# Shaping a nanobody against a ClbS/DfsB helical bundle

Our target is a four-helix bundle protein of the ClbS/DfsB family, from Mycoplasmatota. The site we will look at spans several helices and neighboring loops, including the N-terminal segment.

Here is the target: MEKPTTKQALLVLSQQGFDEFMTLIDGLTAKERVREWKTQERDKNIRDVIYHLHAWHELMLIWLSILLEGGKPALPKDGYTWDDLDELNHEFWLEAQKHPFMDALELFEKSYDICKKEVEKLSEEQIFTPFFKTMNHPIIGLLDGCMADHYLWAIAHIKSHLL

And here is our starting nanobody: QVQLQESGGGLVQTGGSLRLSCKASGRTSSIYGMAWSRQAPGKQREFVASIIVGNDATYYSGSVKGRFTVSRDNAKETVYLQMNDLKPEDSAVYYCAAFVPVSRGDTWGLPDYWGRGTQVTVSS

A model of the two together, with the target as the first chain:
């Protein structure tokens, strides 16, 4: 998959991935929506995947808020490094257990809309250069990793369990 | 893993030119973009120029726009910084960086890869 190299490409790919994910979800029967998967992996059902996507949206919004105020966000989250991803994702999974399927879906849809609007406000320079002085690299990877690229993973992940 | 080697630094007179090179080696096919930054003594590192691998789009800081040109030779896996009309304030250690997304399926990180730097000194 080619990576987005413009703001418009990021927005288009994110919307395409979001729409494909929602089409997949909307096509599920009530039984498929709640079925527990036979797996040793973290995610046990579709709600777990939906909430996982939402949790990363919320992190992205926190990062952007801090960056726009001139701060340095803790990446991926305060108290975690990129070496701690399994632990962080497990915490999101624990939080997901508090949310029924439809609640998680509503959270995901709302946070997508907010993330889309926040990306629309950013300039090309803010996304594709080390514009933010507290960062040593562009933020495009952080945005795409929480949005377009993440939705592609989620679609494939769910499909692998529907058969 | 990506390794970066800068070269081409040196001493040059005000108004002169230099061309810096940064050769990337290792897992270079995953490089998303490359950039030049610089750091003068006692100052924070600052962005100079960048190039996105997919479309060769370039970006420049305001202080170098019109004087510096970043370019890429994909066959040699090398990024260049052509620096023209050099001024004493351009004196710094110039660092090459590569931006490489790291995917873990359900998430990913973006580690920094930096060269060791090359000194540029512009005499008045």
């Amino acid at each position: 998959m080619e990576k987005p190299t413009t703001k418009q490409a990021l927005l288009v790919l994110s919307q395409q991935g979001f729409d494909e994910f929602m089409t997949l979800i909307d096509g599920l029967t009530a039984k498929e929506r709640v079925r527990e998967w036979k797996t040793q992996e973290r995610d046990k059902n579709i709600r777990d995947v939906i909430y996982h996507l939402h949790a990363w949206h919320e992190l992205m919004l926190i990062w952007l808020s801090i960056l726009l105020e001139g701060g340095k966000p803790a990446l991926p989250k305060d108290g975690y490094t990129w070496d701690d991803l399994d632990e962080l994702n497990h915490e999101f999974w624990l939080e997901a257990q508090k949310h029924p399927f439809m609640d998680a879906l509503e959270l995901f849809e709302k946070s997508y809309d907010i993330c889309k609007k926040e990306v629309e406000k950013l300039s090309e320079e803010q996304i594709f250069t080390p514009f933010f002085k507290t960062m040593n690299h562009p933020i495009i990877g952080l945005l795409d990793g929480c949005m377009a690229d993440h939705y592609l993973w989620a679609i494939a992940h769910i499909k692998s369990h529907l058969l | 893993q990506v390794q970066l080697q800068e070269s081409g630094g040196g001493l040059v007179q005000t108004g002169g030119s230099l061309r810096l090179s940064c050769k990337a080696s290792g897992r270079t096919s995953s490089i998303y973009g490359m950039a030049w930054s610089r750091q003068a003594p006692g100052k924070q590192r600052e962005f100079v120029a960048s190039i996105i691998v997919g479309n060769d789009a370039t970006y420049y800081s305001g202080s170098v726009k019109g004087r510096f040109t970043v370019s890429r030779d994909n066959a040699k896996e090398t990024v260049y910084l052509q620096m023209n009309d050099l001024k004493p304030e351009d004196s710094a250690v110039y660092y090459c960086a590569a931006f490489v997304p790291v995917s873990r399926g359900d998430t990913w990180g973006l580690p920094d890869y930096w060269g060791r730097g090359t000194q540029v000194t512009v005499s008045s």

Numbering runs sequentially along each chain, with no antibody scheme. Every structure and outcome is computed, and none has been checked by experiment. At each step, a script mutates the best design so far, which I call the incumbent.

## Phe99Tyr/Asp106Asn/Gly109Leu

In this model, Phe99Tyr/Asp106Asn/Gly109Leu appears to leave the nanobody worse at binding. These CDR3 mutations add a hydroxyl, remove a charge and replace a flexible glycine. Neither design can be placed reliably on the target, so contacts cannot tell us why.

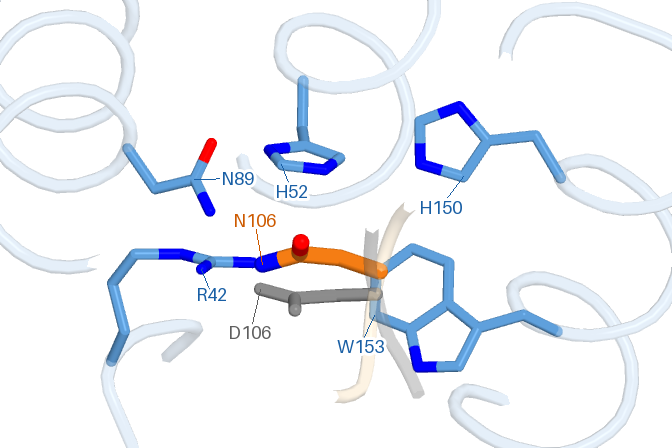
Asp106Asn, with the old side chain gray and the new one orange, beside target residues in blue, including His150 and Trp153. Throughout, dashed lines are the polar contacts of just the one model drawn; the text goes by what most predictions agree on, which may be fewer bonds.

## Leu110Phe

Relative to the incumbent, Leu110Phe is predicted to make an equivalent binder. An aromatic ring replaces a branched side chain in CDR3, but the binding mode remains uncertain. We keep the starting design.

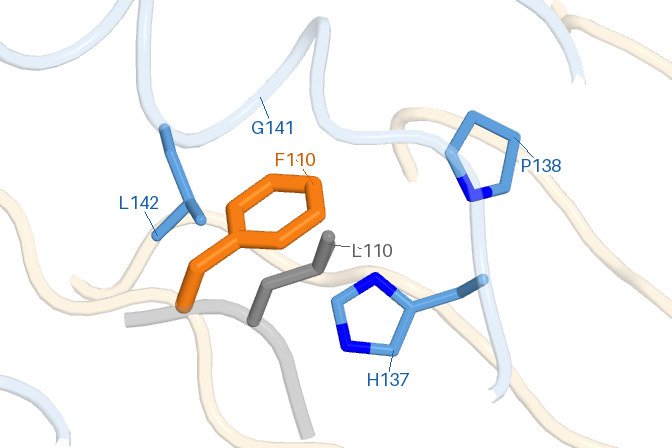
Leu110Phe with target His137, Pro138, Gly141 and Leu142.

## Thr107Phe/Leu110Phe

For Thr107Phe/Leu110Phe, the computed verdict is a large gain, and we have a new incumbent. A credible complex now emerges. Binder Phe107 nestles against target Trp56, Trp63, Trp82, Gly145 and Cys146, a greasy patch that plausibly suits a ring better than a small, polar threonine. Binder Phe110 lies against target His137, Pro138 and Ile140, with its backbone hydrogen-bonded to His137.

Since Leu110Phe alone is neutral, Thr107Phe makes the difference here, although it may need its partner.

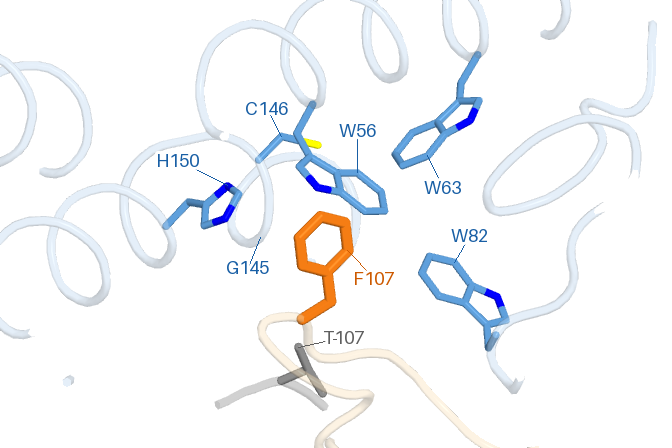
Thr107Phe, with the old binder laid onto the new pose, among target residues including Trp56, Trp63 and Trp82.

## Asp106Pro

The predicted effect of Asp106Pro is favorable, and we carry it forward. This CDR3 position shifts from target Trp153 to His150. Binder Phe99 and the backbone of Pro111 both pick up target His137, while binder Tyr32 leaves target Phe128. Proline may steady the loop, and shedding a negative charge near target Asp149 could also help.

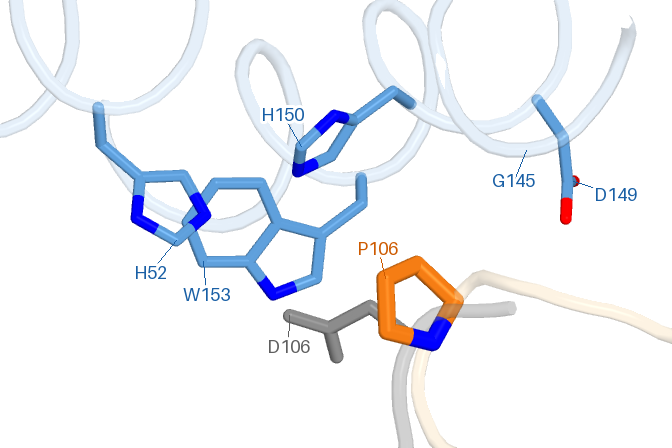
Asp106Pro with target residues including Asp149, His150 and Trp153.

## Gly109Phe

The modelled affinity of Gly109Phe seems higher than the incumbent's, so it takes over. Glycine has no lasting contact here, whereas the new ring rests on target Trp82, probably covering more nonpolar surface. Binder Pro106 also reaches target Gly145.

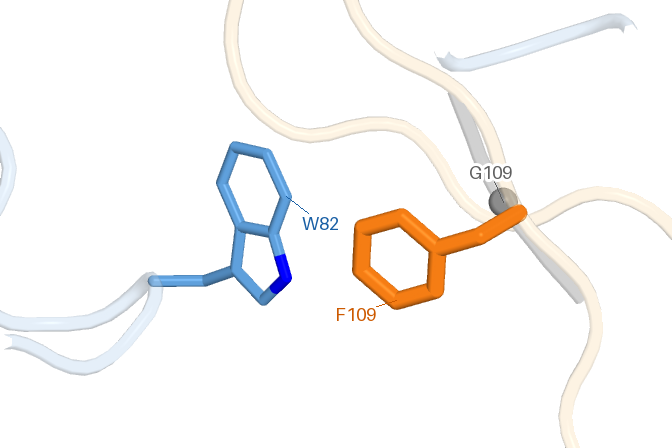
Gly109Phe beside target Trp82.

## Phe99Ile/Phe110Ile/Pro111Leu

In this model, Phe99Ile/Phe110Ile/Pro111Leu leaves the nanobody far worse at binding. Position 99 lets go of target Pro130, His137 and Pro138, and position 110 keeps only Pro138. Binder residues 110, 111 and 112 all lose their hydrogen bonds to target His137. New contacts with target Thr5 and Leu142 apparently cannot compensate, and the incumbent stays.

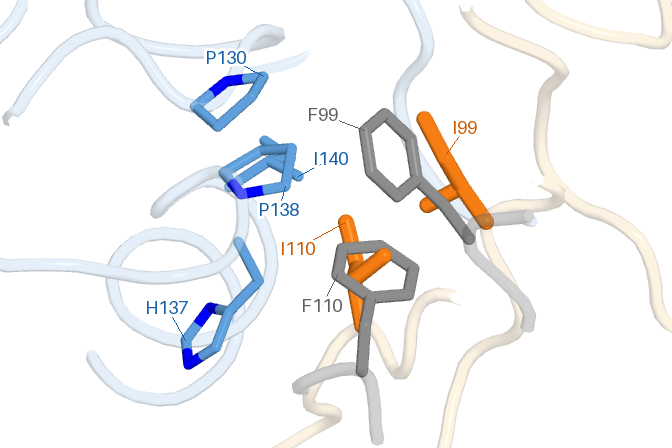
Phe110Ile and Phe99Ile with target Pro130, His137, Pro138 and Ile140.

## Tyr32Asn

Against the incumbent, Tyr32Asn makes a much poorer predicted binder. This CDR1 tyrosine lies across target Lys3, Thr5 and Ile140 and hydrogen-bonds to the backbone of Pro4. Asparagine, presumably too short, only grazes Lys3. Binder Phe110 and Asp112 also lose their bonds to target His137, suggesting that the disturbance spreads.

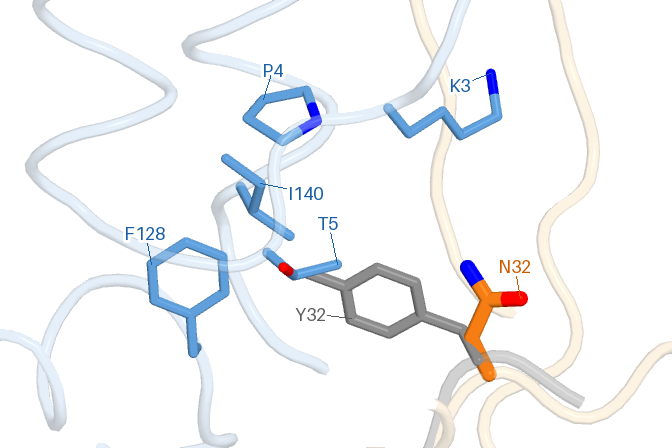
Tyr32Asn with target Lys3, Pro4, Thr5, Phe128 and Ile140.

## Gly54Ala/Asp112Ile

Next comes Gly54Ala/Asp112Ile, and the computed verdict is a loss. The CDR2 alanine merely brushes target Thr5. Isoleucine contacts target Asn136 and His137 but cannot reproduce the aspartate's hydrogen bond to His137, and binder Phe110 loses its backbone bond too. That may be the cost, though neither mutation is tested alone.

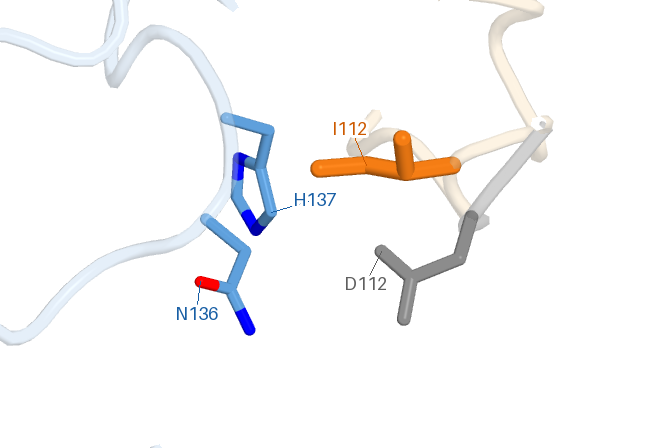
Asp112Ile beside target Asn136 and His137.

## Tyr32Arg/Phe109Tyr

The expected effect of Tyr32Arg/Phe109Tyr is strongly unfavorable. Binder Tyr109 still meets target Trp82, but Arg32 keeps only a glancing contact with target Lys3, and binder Asp112 loses its bond to target His137. I suspect the arginine, which removes a ring and puts a positive charge beside a lysine.

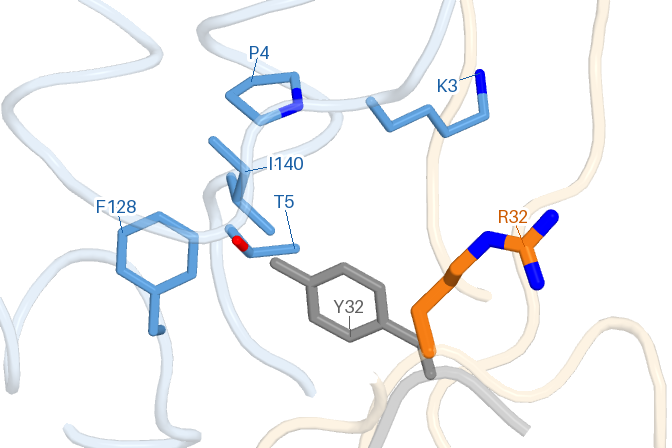
Tyr32Arg with target residues including Lys3, Thr5 and Ile140.

## Phe110Ile

With Phe110Ile alone, modelled affinity looks far lower than the incumbent's. Isoleucine still touches target His137 and Pro138, but it misses Ile140, and the hydrogen bonds from binder positions 110 and 112 to His137 disappear. Hydrophobicity alone seems insufficient; the ring's reach and shape probably matter.

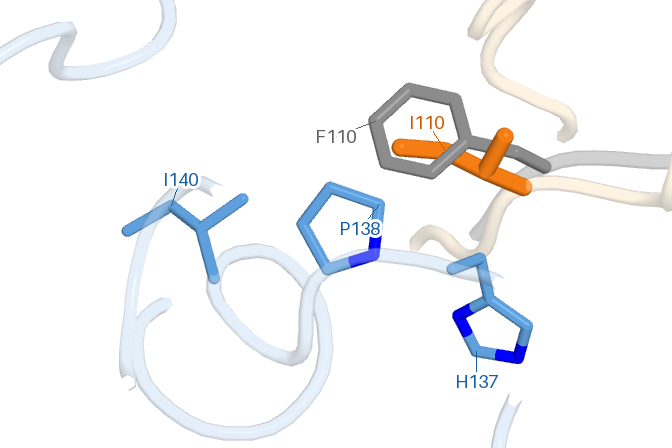
Phe110Ile with target His137, Pro138 and Ile140.

## Tyr32Gly

In this model, Tyr32Gly appears to make binding much worse. Without a side chain, the position gives up the target's N-terminal segment and Ile140, and binder Phe110 and Asp112 again lose their bonds to target His137. Glycine adds neither charge nor bulk, so the missing tyrosine is the likely problem.

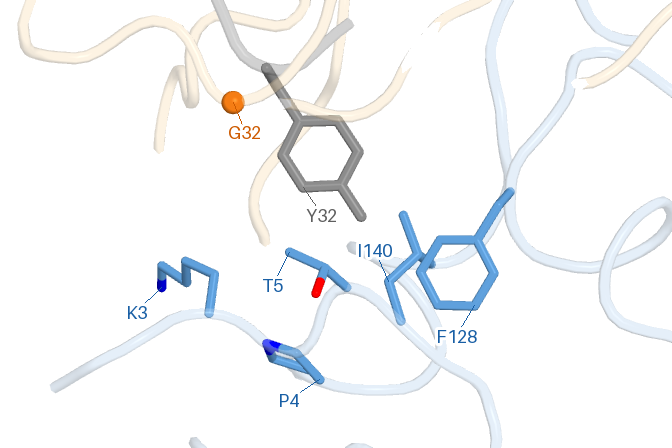
Tyr32Gly with target residues including Lys3, Pro4 and Ile140.

## Ser50Tyr/Ile52Val

Relative to the incumbent, Ser50Tyr/Ile52Val is predicted to give a far poorer binder. In CDR2, Tyr50 presses on target Phe128 and Thr129, which serine hardly reaches, while Val52 retains target Thr5. Yet binder Phe110 and Asp112 lose their bonds to target His137. Perhaps the added bulk shifts the nanobody, but we cannot separate the mutations.

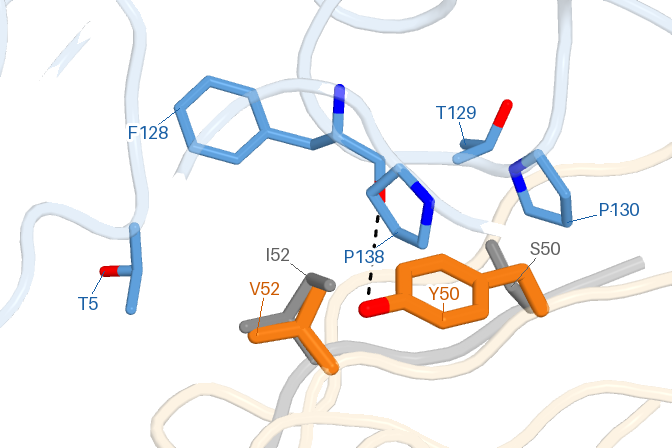
Ser50Tyr and Ile52Val with target residues including Thr5, Phe128 and Thr129.

## Ser103Glu

On Ser103Glu, the computed verdict is neutral, so the incumbent stands. This CDR3 serine has no stable partner, whereas glutamate forms a salt bridge with target Lys3. Elsewhere, contacts with target Trp63 and Leu142 appear, and binder Phe99 leaves target Pro130. The salt bridge may only repay the cost of taking its charges out of water.

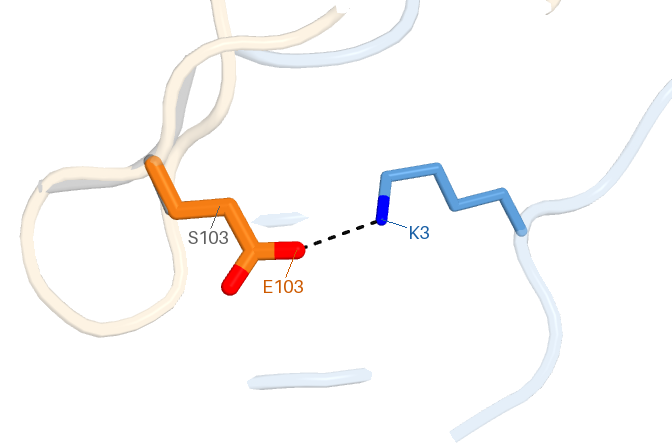
Ser103Glu beside target Lys3.

## Phe99Gly

The predicted effect of Phe99Gly is sharply unfavorable. Removing the ring ends its contacts with target Pro130, His137 and Pro138, and binder Tyr32 and Phe110 both slip off target Ile140, despite gains elsewhere. I infer that Phe99 both covers this target loop and helps position its neighbors.

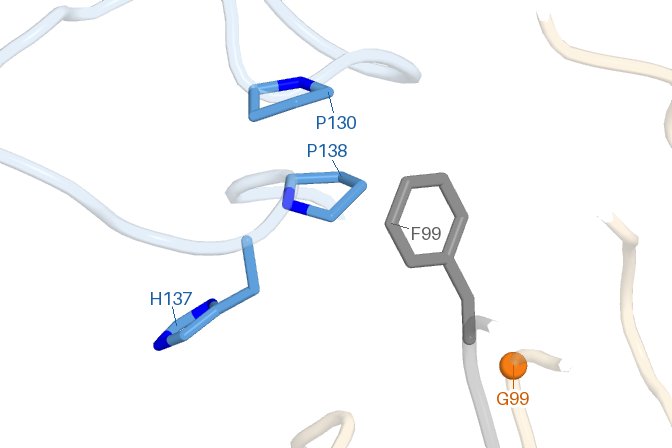
Phe99Gly with target Pro130, His137 and Pro138.

## Phe109Tyr

The modelled affinity of Phe109Tyr seems about the same as the incumbent's, and we keep phenylalanine. Either ring sits against target Trp82. Binder Trp114 gains target Asn136, while binder Pro106 loses target Gly145. This tolerance points to arginine as the trouble in Tyr32Arg/Phe109Tyr.

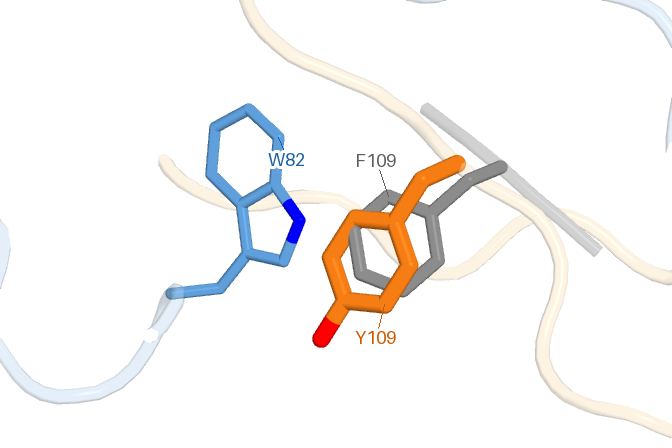
Phe109Tyr beside target Trp82.

## Tyr32Phe/Pro106Asn/Phe110Leu

In this model, Tyr32Phe/Pro106Asn/Phe110Leu leaves a much weaker binder. Phe32 gains target Phe128 but loses Lys3 and the hydrogen bond to Pro4. Binder Asn106 trades target Gly145 and Asp149 for Trp153. Binder Leu110 holds only target Pro138, and the bonds from positions 110 and 112 to target His137 vanish. Any of these changes could contribute.

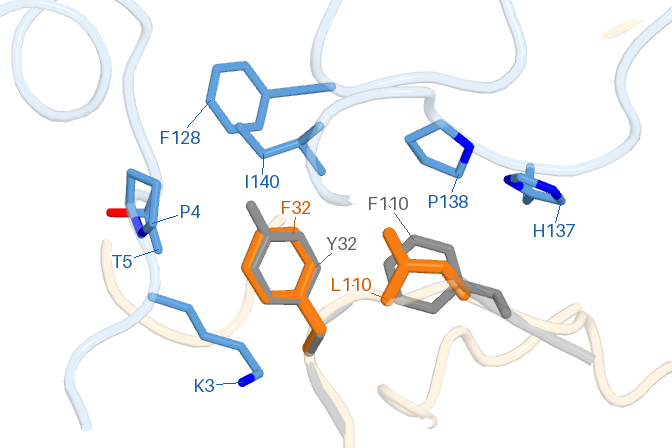
Tyr32Phe and Phe110Leu with target residues including Pro4, His137 and Ile140.

## Phe99Ile

Compared with the incumbent, Phe99Ile makes a poorer predicted binder. Like glycine, isoleucine fails to hold target Pro130, His137 and Pro138, and binder Tyr32 loses target Ile140. Here, though, binder Phe110 keeps that contact, which may explain the milder setback.

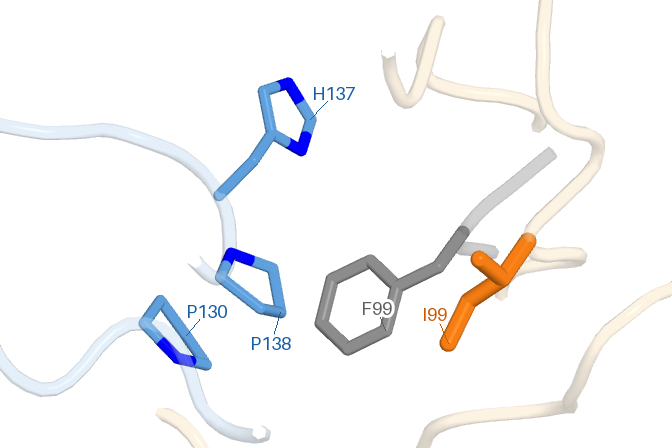
Phe99Ile with target Pro130, His137 and Pro138.

## Ile52Leu/Ser103Glu/Phe109Ile

For Ile52Leu/Ser103Glu/Phe109Ile, expected affinity is higher, and this becomes the incumbent. Binder Leu52 keeps target Thr5 and adds Phe128, binder Glu103 pairs with target Lys3, and binder Ile109 still covers target Trp82. Binder Phe107 and Trp114 pick up target Trp63 and Asn136, respectively. Leucine's different branching may help, but only Ser103Glu has been tried alone, with a neutral result, so the credit belongs to the combination.

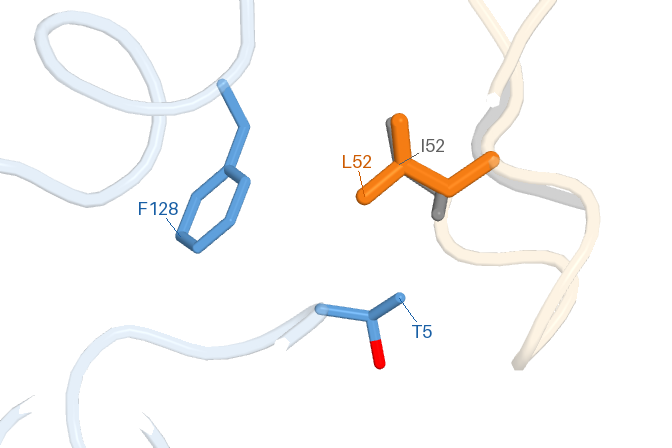
Ile52Leu with target Thr5 and Phe128.

## Ile52Leu/Ser103Glu/Asp106Pro/Thr107Phe/Gly109Ile/Leu110Phe together

These mutations give our best design overall, predicted to bind far better than the start.

Here is its sequence: QVQLQESGGGLVQTGGSLRLSCKASGRTSSIYGMAWSRQAPGKQREFVASILVGNDATYYSGSVKGRFTVSRDNAKETVYLQMNDLKPEDSAVYYCAAFVPVERGPFWIFPDYWGRGTQVTVSS

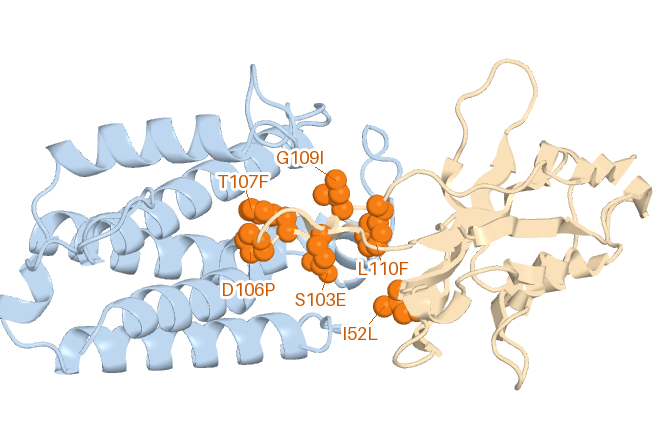
The whole final complex, with the target pale blue, the binder pale orange and side chains that differ from the start as orange spheres.

So what does this target want? The predictions favor aromatic rings at the heart of the interface: binder Phe107 among target Trp56, Trp63 and Trp82, binder Phe99 and Phe110 around target His137 and Pro138, and binder Tyr32 spanning the target's N-terminal segment and Ile140. They also favor proline at 106 and designs that preserve the hydrogen bonds to target His137, from binder Asp112 and the neighboring backbone.

Position 109 looks more forgiving, with phenylalanine, tyrosine or isoleucine able to meet target Trp82. Binder Leu52 and Glu103 are supported only as part of a combination.

The predictions argue against replacing the rings at 32, 99 and 110, and at the latter two even a hydrophobic isoleucine falls short. Be wary, too, of bulk at 50 or a nonpolar residue at 112, although each is tried only alongside another mutation. In those models, new contacts do not make up for a loosened hold on target His137.